The target was a DUF1971 domain-containing protein from Sphingomonadales, possibly a single domain of it: MSDPAALPASAAPYRKIGPFDATTLPSGLRAEHRLKEDVWGKLELLEGSVDFVWDDGRTANRHRLTTGNIQWVTPTTPHHLEVSAPFRLTIEFWK

The starting binder was a nanobody (VHH) of 121 residues: QVQLQESGGGLVQAGGSLRLSCAASGTKRTILRSGWYRQAPGKEREFVAAIIQYGYIRYADSVKGRFTISRDNAKNTVYLQMNSLKPEDTAVYYCAVDVPSGDIIDDDEYWGQGTQVTVSS

This is the structural model for those sequences.
């Protein structure tokens, strides 16, 4: 149920960063940003919670992620993270 | 700047073999992913094969079992061994690499100029 829309069958993970917590999370992830064309992100919540926010104008744009949740990020789509609780998460980049 | 030089293309009869090379220069950064793509006249560029820093290898279904991607880290070179070539493999073949930028959430992508592979029947 966590398959991303439009991820090509040929895509594979090529970079993994983290795990991060509130003190190590890069500040750019808390500001609006987007992935390059043809790059998908896979954000996995290992512990705790974080809010994932789409910044592309869609309705229902905020998602609370908790332990075990996976959020896929599509190419070129603006988004950011909001931190209000302890957490640990990892990010993979797929192409 | 990273520079990619493809070589090894040419004219070959169906059933033959070619080995493409893609030599990367101009960087000491770790290459995260090296990929081969191809584009035939009038068609969109398509994925052929990729090899990833930690050893994952992916192939397009159309080449699986016939093509083999490999890497020589000492030479910063990726290879594509193409066996049992068919006329439909005729295309310009491009290599591309992804390397870390300075930004943890971004990568730099570089492309070669391409090498022609022509498979005659």
């Amino acid at each position: 149920m966590s398959d991303p829309a439009a991820l090509p069958a040929s895509a594979a993970p090529y970079r993994k960063i983290g795990p991060f917590d509130a003190t190590t999370l890069p500040s750019g992830l808390r500001a609006e940003h987007r992935l390059k064309e043809d790059v998908w992100g896979k954000l996995e919540l290992l512990e705790g919670s974080v809010d994932f926010v789409w910044d592309d104008g869609r309705t229902a744009n905020r998602h609370r992620l908790t332990t075990g949740n996976i959020q896929w990020v599509t190419p070129t789509t603006p988004h950011h993270l909001e931190v209000s609780a302890p957490f640990r998460l990892t990010i993979e980049f797929w192409k | 700047q990273v520079q990619l030089q493809e070589s090894g293309g040419g004219l070959v009869q169906a059933g033959g073999s070619l080995r493409l090379s893609c030599a990367a220069s101009g960087t000491k950064r770790t290459i995260l992913r090296s990929g081969w793509y191809r584009q035939a006249p009038g068609k969109e560029r398509e994925f052929v094969a990729a090899i990833i820093q930690y050893g994952y290898i992916r192939y397009a279904d159309s080449v699986k079992g016939r093509f083999t991607i490999s890497r020589d880290n000492a030479k910063n070179t990726v290879y594509l061994q193409m066996n049992s070539l068919k006329p439909e493999d005729t295309a310009v073949y491009y290599c591309a690499v992804d390397v870390p930028s300075g930004d943890i959430i971004d990568d730099d992508e570089y492309w070669g100029q391409g090498t022609q592979v022509t498979v005659s029947s």

The site on the target took in strand residues Ala12 to Ile17, Phe93 and Lys95, helical Gly28 and Leu29, and loop residues including Ser10, Phe20, Pro26, His33 and Lys36. Numbering runs sequentially along each chain, without an antibody scheme.

None of these binders was made or tested; all structures and binding effects were computed. Each step changed the parent sequence, meaning the best binder up to that point. The starting nanobody could not be placed reliably on the target.

Step 1 introduced Leu32→Phe in CDR1, which was predicted to be detrimental to binding. Neither version had a dependable pose, so no contact explained the cost of the larger, aromatic side chain.

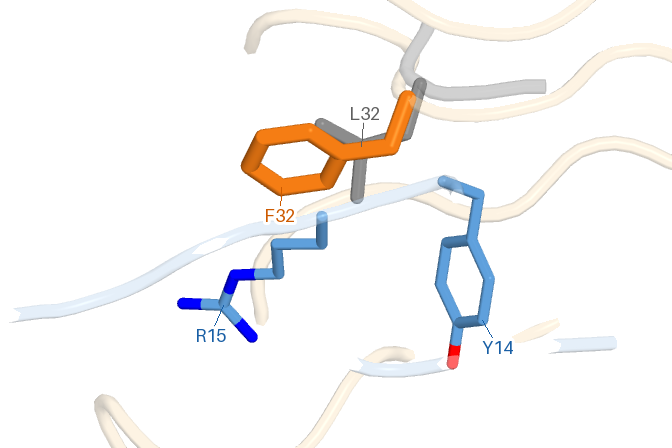
Leu32→Phe near target Tyr14 and Arg15, with the old side chain in gray, the new one in orange and target residues in blue. Each close-up shows one of several predicted models, with close polar atoms joined by dashes; the discussion ignores those that don't recur across predictions.

With Tyr56→Val in CDR2 and Glu109→Asp in CDR3, the step 2 binder was predicted to outperform the parent sequence. A credible pose emerged, in which Val56 grazed target Ala12 and Asp109 formed a salt bridge with target Lys36. Both side chains were smaller than before, and aspartate kept a negative charge to complement the lysine. Neither change could be credited separately, and both were carried forward.

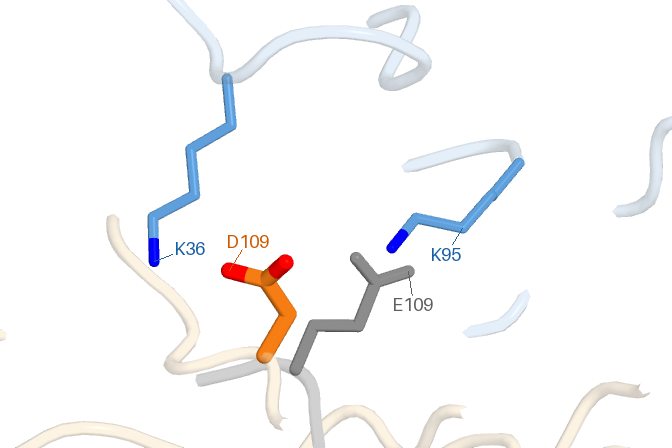
Glu109→Asp with target Lys36 and Lys95.

In step 3, the CDR3 variant Asp108→Tyr fell far short of the parent sequence in predicted binding. Asp108 had only brushed target Lys36, yet with tyrosine the pose became uncertain. So faint a contact did not account for the loss, though the acid may have supported the loop's shape or its attraction to a basic surface.

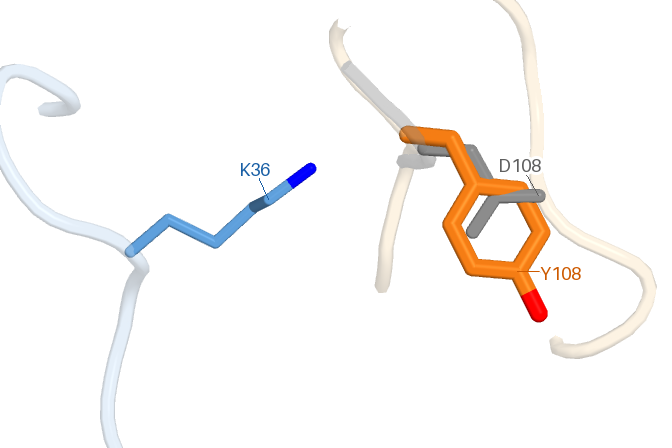
Asp108→Tyr with target Lys36.

Step 4 paired Leu32→Phe with Asp98→Phe in CDR3, and predicted binding deteriorated sharply. Leu32 had rested against target Tyr14 and Arg15, while Asp98 had lain against target Lys95 and formed a salt bridge with it. The variant had no trustworthy placement. Crowding by either ring, or loss of a polar partner for the lysine, could have been responsible.

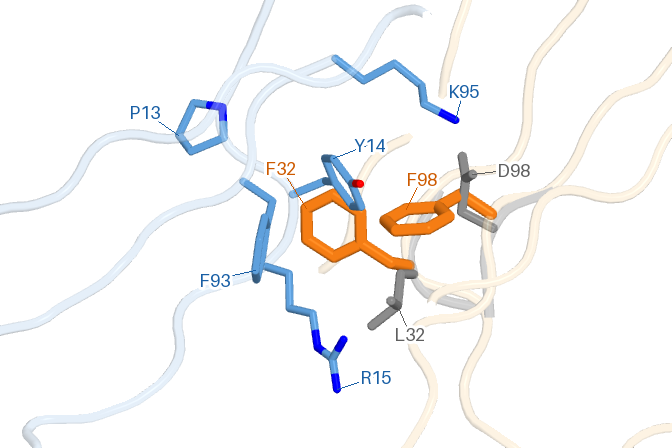
Leu32→Phe and Asp98→Phe laid onto the earlier design's pose, with target Pro13, Tyr14, Arg15, Phe93 and Lys95.

Applied together in step 5, Leu32→Phe and the CDR3 change Ile105→Val were predicted to be highly detrimental. Ile105 had nestled among target Pro26, Gly28, Leu29 and His33, a largely nonpolar patch, and valine offered one carbon less to fill it. The pose was no longer reliable, but the effect could not be separated from that of Phe32.

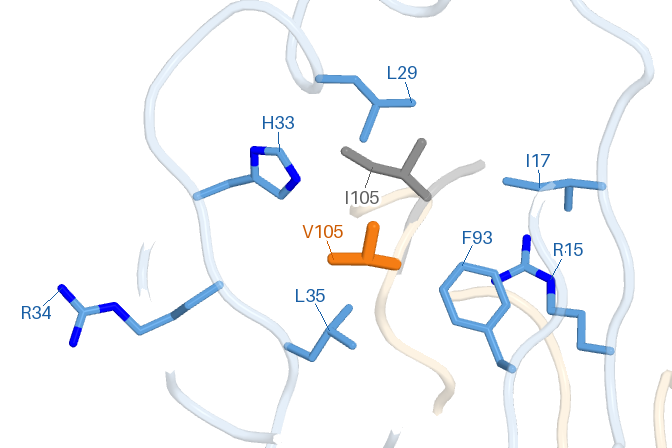
Ile105→Val with target Arg15, Ile17, Leu29, His33, Arg34, Leu35 and Phe93.

With Asp107→Gln and Asp109→Glu in CDR3, the step 6 binder was expected to underperform the parent sequence by a wide margin. Asp107 had leaned on target Tyr14, hydrogen-bonded to it and made a backbone hydrogen bond with target Lys36, the salt-bridge partner of Asp109. The changes lengthened both side chains and removed a charge, and the model could no longer settle on a pose. Short acids may have suited this spot better.

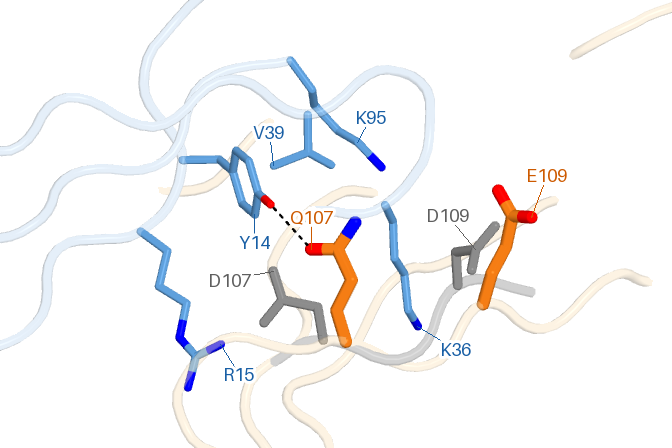
Asp107→Gln and Asp109→Glu with target Tyr14, Arg15, Lys36, Val39 and Lys95.

Step 7 tried Leu32→Phe alone, now on the step 2 design, and the variant's predicted binding was far poorer than that of the parent sequence. Leucine's fit against target Tyr14 and Arg15 gave way to an uncertain pose, suggesting that the space did not suit a rigid ring. This change could have sufficed to cause the losses in steps 4 and 5.

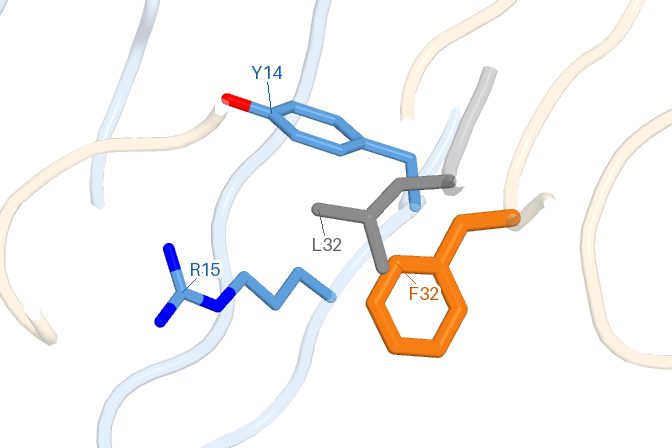
Leu32→Phe with target Tyr14 and Arg15.

For Leu32→Ile in step 8, predicted binding declined relative to the parent sequence. Ile32 still met target Tyr14 and Arg15, and binder Ile104 even gained a contact with target Phe20, so the contacts did not explain the drop. Isoleucine matches leucine in size but branches nearer the backbone, which suggested that shape mattered here as well as bulk.

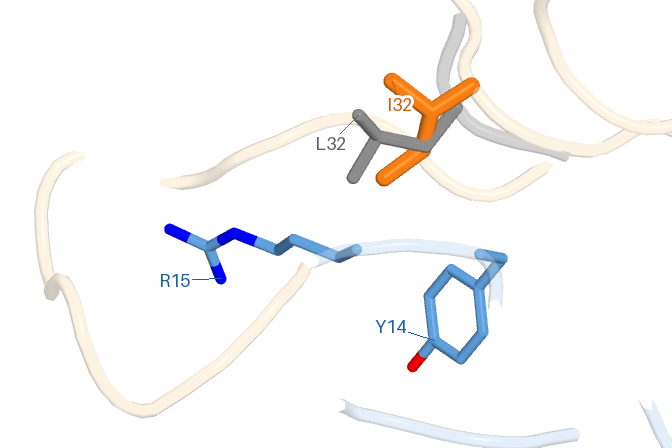
Leu32→Ile with target Tyr14 and Arg15.

Applied in step 9, Ile105→Leu was predicted to benefit binding. Leu105 kept the contacts with target Pro26, Gly28 and Leu29 but gave up the one with His33. The gain therefore did not come from reaching more residues; leucine's more distant branch may simply have fitted the nonpolar patch better. This variant became the parent sequence.

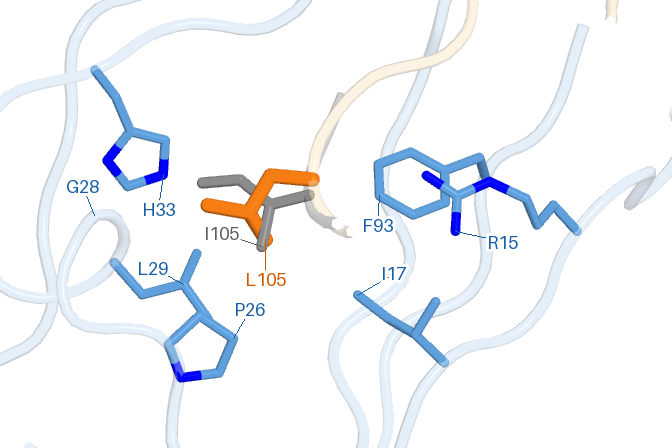
Ile105→Leu with target Arg15, Ile17, Pro26, Gly28, Leu29, His33 and Phe93.

With Gln53→Ala in CDR2 and Leu105→Arg, the step 10 binder was predicted to do far worse than the parent sequence. Gln53 had hydrogen-bonded to the backbone of target Tyr14, which an alanine side chain cannot do. Arginine brought a positive charge to the position facing target Pro26, Gly28 and Leu29. Either change might have explained why no convincing pose remained.

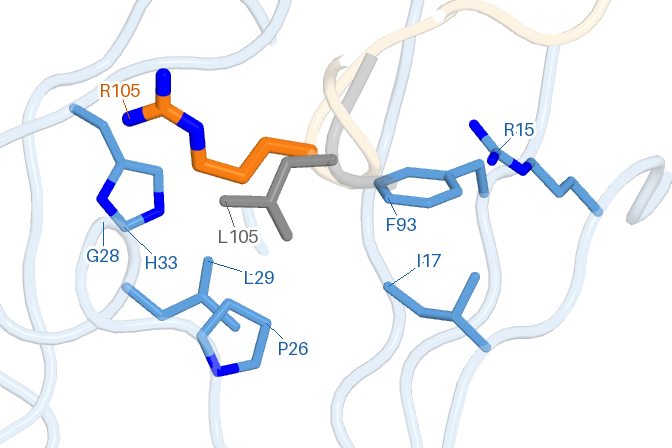
Leu105→Arg with target Arg15, Ile17, Pro26, Gly28, Leu29, His33 and Phe93.

In step 11, the Asp107→Gln variant trailed the parent sequence badly in predicted binding. Besides its bonds with target Tyr14 and Lys36, Asp107 had by now been modelled in a salt bridge with target Arg15. Glutamine, longer and neutral, could not supply that pairing, and the placement became doubtful. Isolating the change supported the need for a compact acid here.

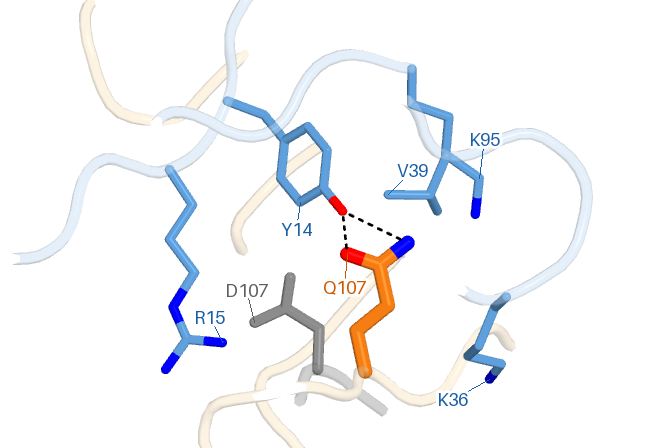
Asp107→Gln with target Tyr14, Arg15, Lys36, Val39 and Lys95.

Step 12 made the change Leu105→Val, and predicted binding dropped steeply. Valine still touched target Leu29 but no longer reached Pro26 or Gly28. Taken with the isoleucine and leucine results, this suggested that the patch needed a nonpolar side chain long enough to span it.

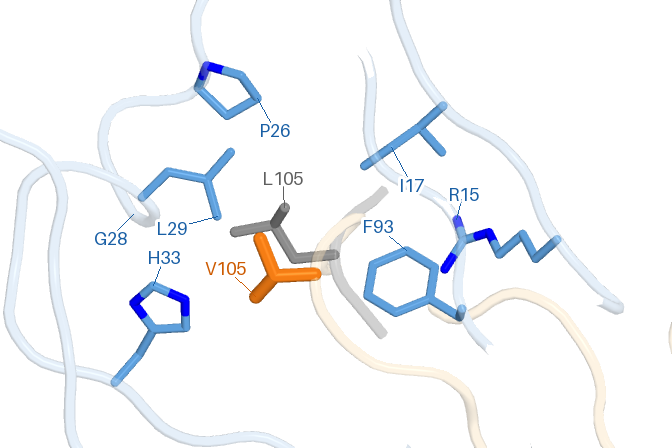
Leu105→Val with target Arg15, Ile17, Pro26, Gly28, Leu29, His33 and Phe93.

Applied together to CDR3 in step 13, Asp98→Thr and Asp106→Tyr were predicted to be beneficial. Thr98 replaced the salt bridge to target Lys95 with a hydrogen bond and gained contact with target Tyr14, while binder Asp109 picked up a salt bridge to Lys95. Asp106 had made a backbone hydrogen bond with target Arg15, whereas Tyr106 only skimmed target Arg15, His33 and Arg34. Threonine's hydroxyl and methyl plausibly suited a spot between a lysine and an aromatic ring, although neither change was tried alone. Both were kept.

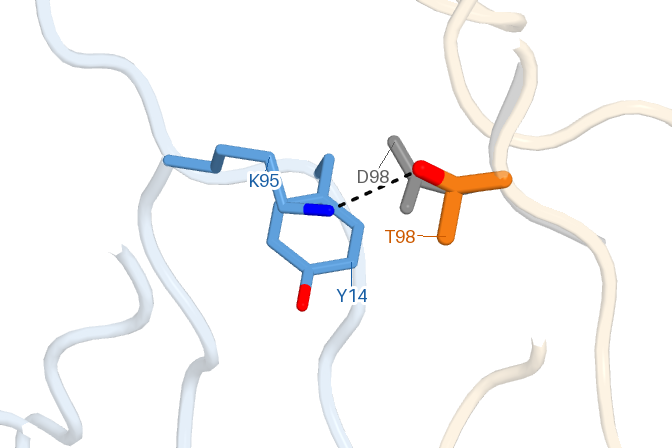
Asp98→Thr with target Tyr14 and Lys95.

With Leu32→Ile and Thr98→Ser in place, the step 14 binder was expected to fall well below the parent sequence. Both original residues had touched target Tyr14, and the variant lacked a dependable pose. Serine retained a hydroxyl that could serve target Lys95 but lacked threonine's methyl. Since Ile32 had already been unfavorable alone, serine's share of the loss remained unclear.

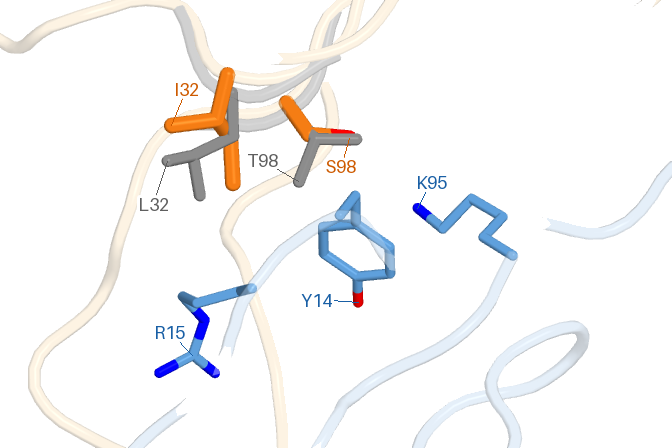
Leu32→Ile and Thr98→Ser laid onto the earlier design's pose, with target Tyr14, Arg15 and Lys95.

In step 15, the CDR3 variant Ile104→Leu was predicted to bind much less well than the parent sequence. Leu104 kept the backbone hydrogen bond with target Arg15 and the contact with Ile17, but traded target Pro26 for Phe20. Binder Tyr106 also gained a backbone hydrogen bond with Arg15. These shifts hardly explained so large a loss; isoleucine's early branch may have held the loop in a better shape. The same swap had helped one position along, at 105.

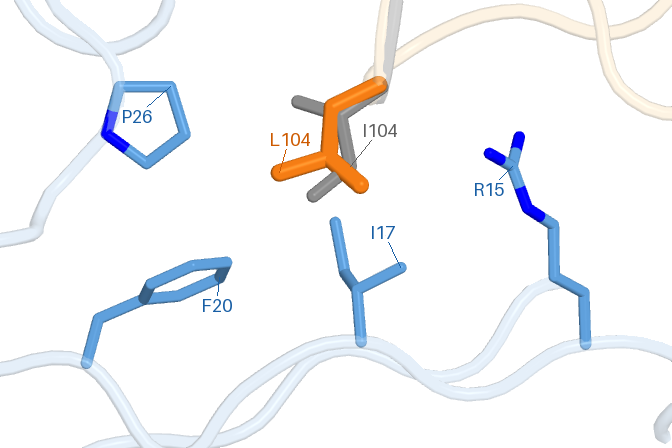
Ile104→Leu with target Arg15, Ile17, Phe20 and Pro26.

For Arg33→Asn in CDR1, step 16, predicted binding weakened greatly. Binder Arg33 had lain against target Tyr14 and Lys95, and with asparagine the pose could not be trusted. Arginine's long chain and flat tip can cover an aromatic ring, and asparagine probably lacked the reach.

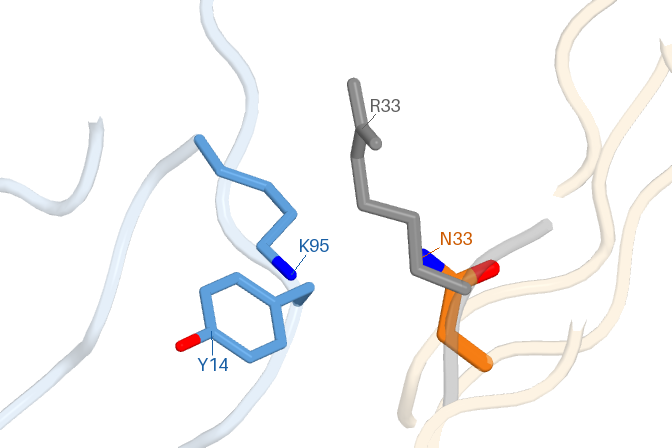
Arg33→Asn with target Tyr14 and Lys95.

Applied in step 17, the CDR2 change Ile52→Thr was predicted to favor binding. Thr52 preserved isoleucine's contacts with target Ala12 and Tyr14, added one with Pro13 and hydrogen-bonded to that proline's backbone. Binder Gln53 regained its hydrogen bond to the Tyr14 backbone, and binder Tyr54 settled against Pro13 and Tyr14. A smaller branched residue with a hydroxyl appeared to let CDR2 sit more snugly along the target strand. The change was kept.

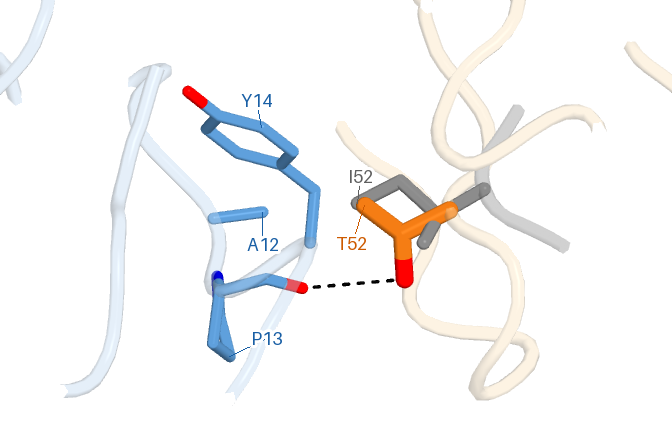
Ile52→Thr with target Ala12, Pro13 and Tyr14.

The best design overall carried Ile52→Thr, Tyr56→Val, Asp98→Thr, Ile105→Leu, Asp106→Tyr and Glu109→Asp. It had a confidently modelled interface and far better predicted binding than the start.

Its sequence was: QVQLQESGGGLVQAGGSLRLSCAASGTKRTILRSGWYRQAPGKEREFVAAITQYGVIRYADSVKGRFTISRDNAKNTVYLQMNSLKPEDTAVYYCAVTVPSGDILYDDDYWGQGTQVTVSS

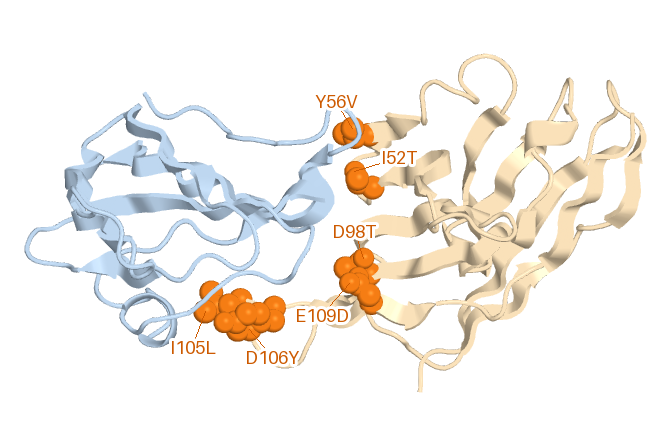
The whole final complex, with the target in pale blue, the binder in pale orange and side chains that differ from the start as orange spheres.

The predictions favored a binder built around target Tyr14 and its strand. Binder Leu32, Arg33 and Thr98 enclosed that tyrosine, which appeared to want leucine's particular shape at 32, a long side chain at 33 and perhaps a small, branched hydroxyl residue at 98. Along the strand, the models favored hydrogen bonds to the target backbone from binder Thr52, Gln53 and Tyr54. Binder Val56, Arg58 and framework Phe47 extended the interface toward target Ser10 to Pro13, though their individual contributions were not established.

In CDR3, the predictions favored precisely shaped nonpolar side chains: isoleucine at 104 against target Ile17, Phe20 and Pro26, and leucine at 105 across target Pro26, Gly28 and Leu29. Binder positions 104 and 106 also made backbone hydrogen bonds with target Arg15. The basic surface around target Lys36 and Lys95 was best served by aspartates at 107 and 109, with Asp108 retained between them.

The changes to avoid, by these predictions, were phenylalanine or isoleucine at 32, a short side chain such as asparagine at 33 or valine at 105, leucine at 104, and loss of the acid at 107 or 108. Even leucine and isoleucine were not interchangeable against this target.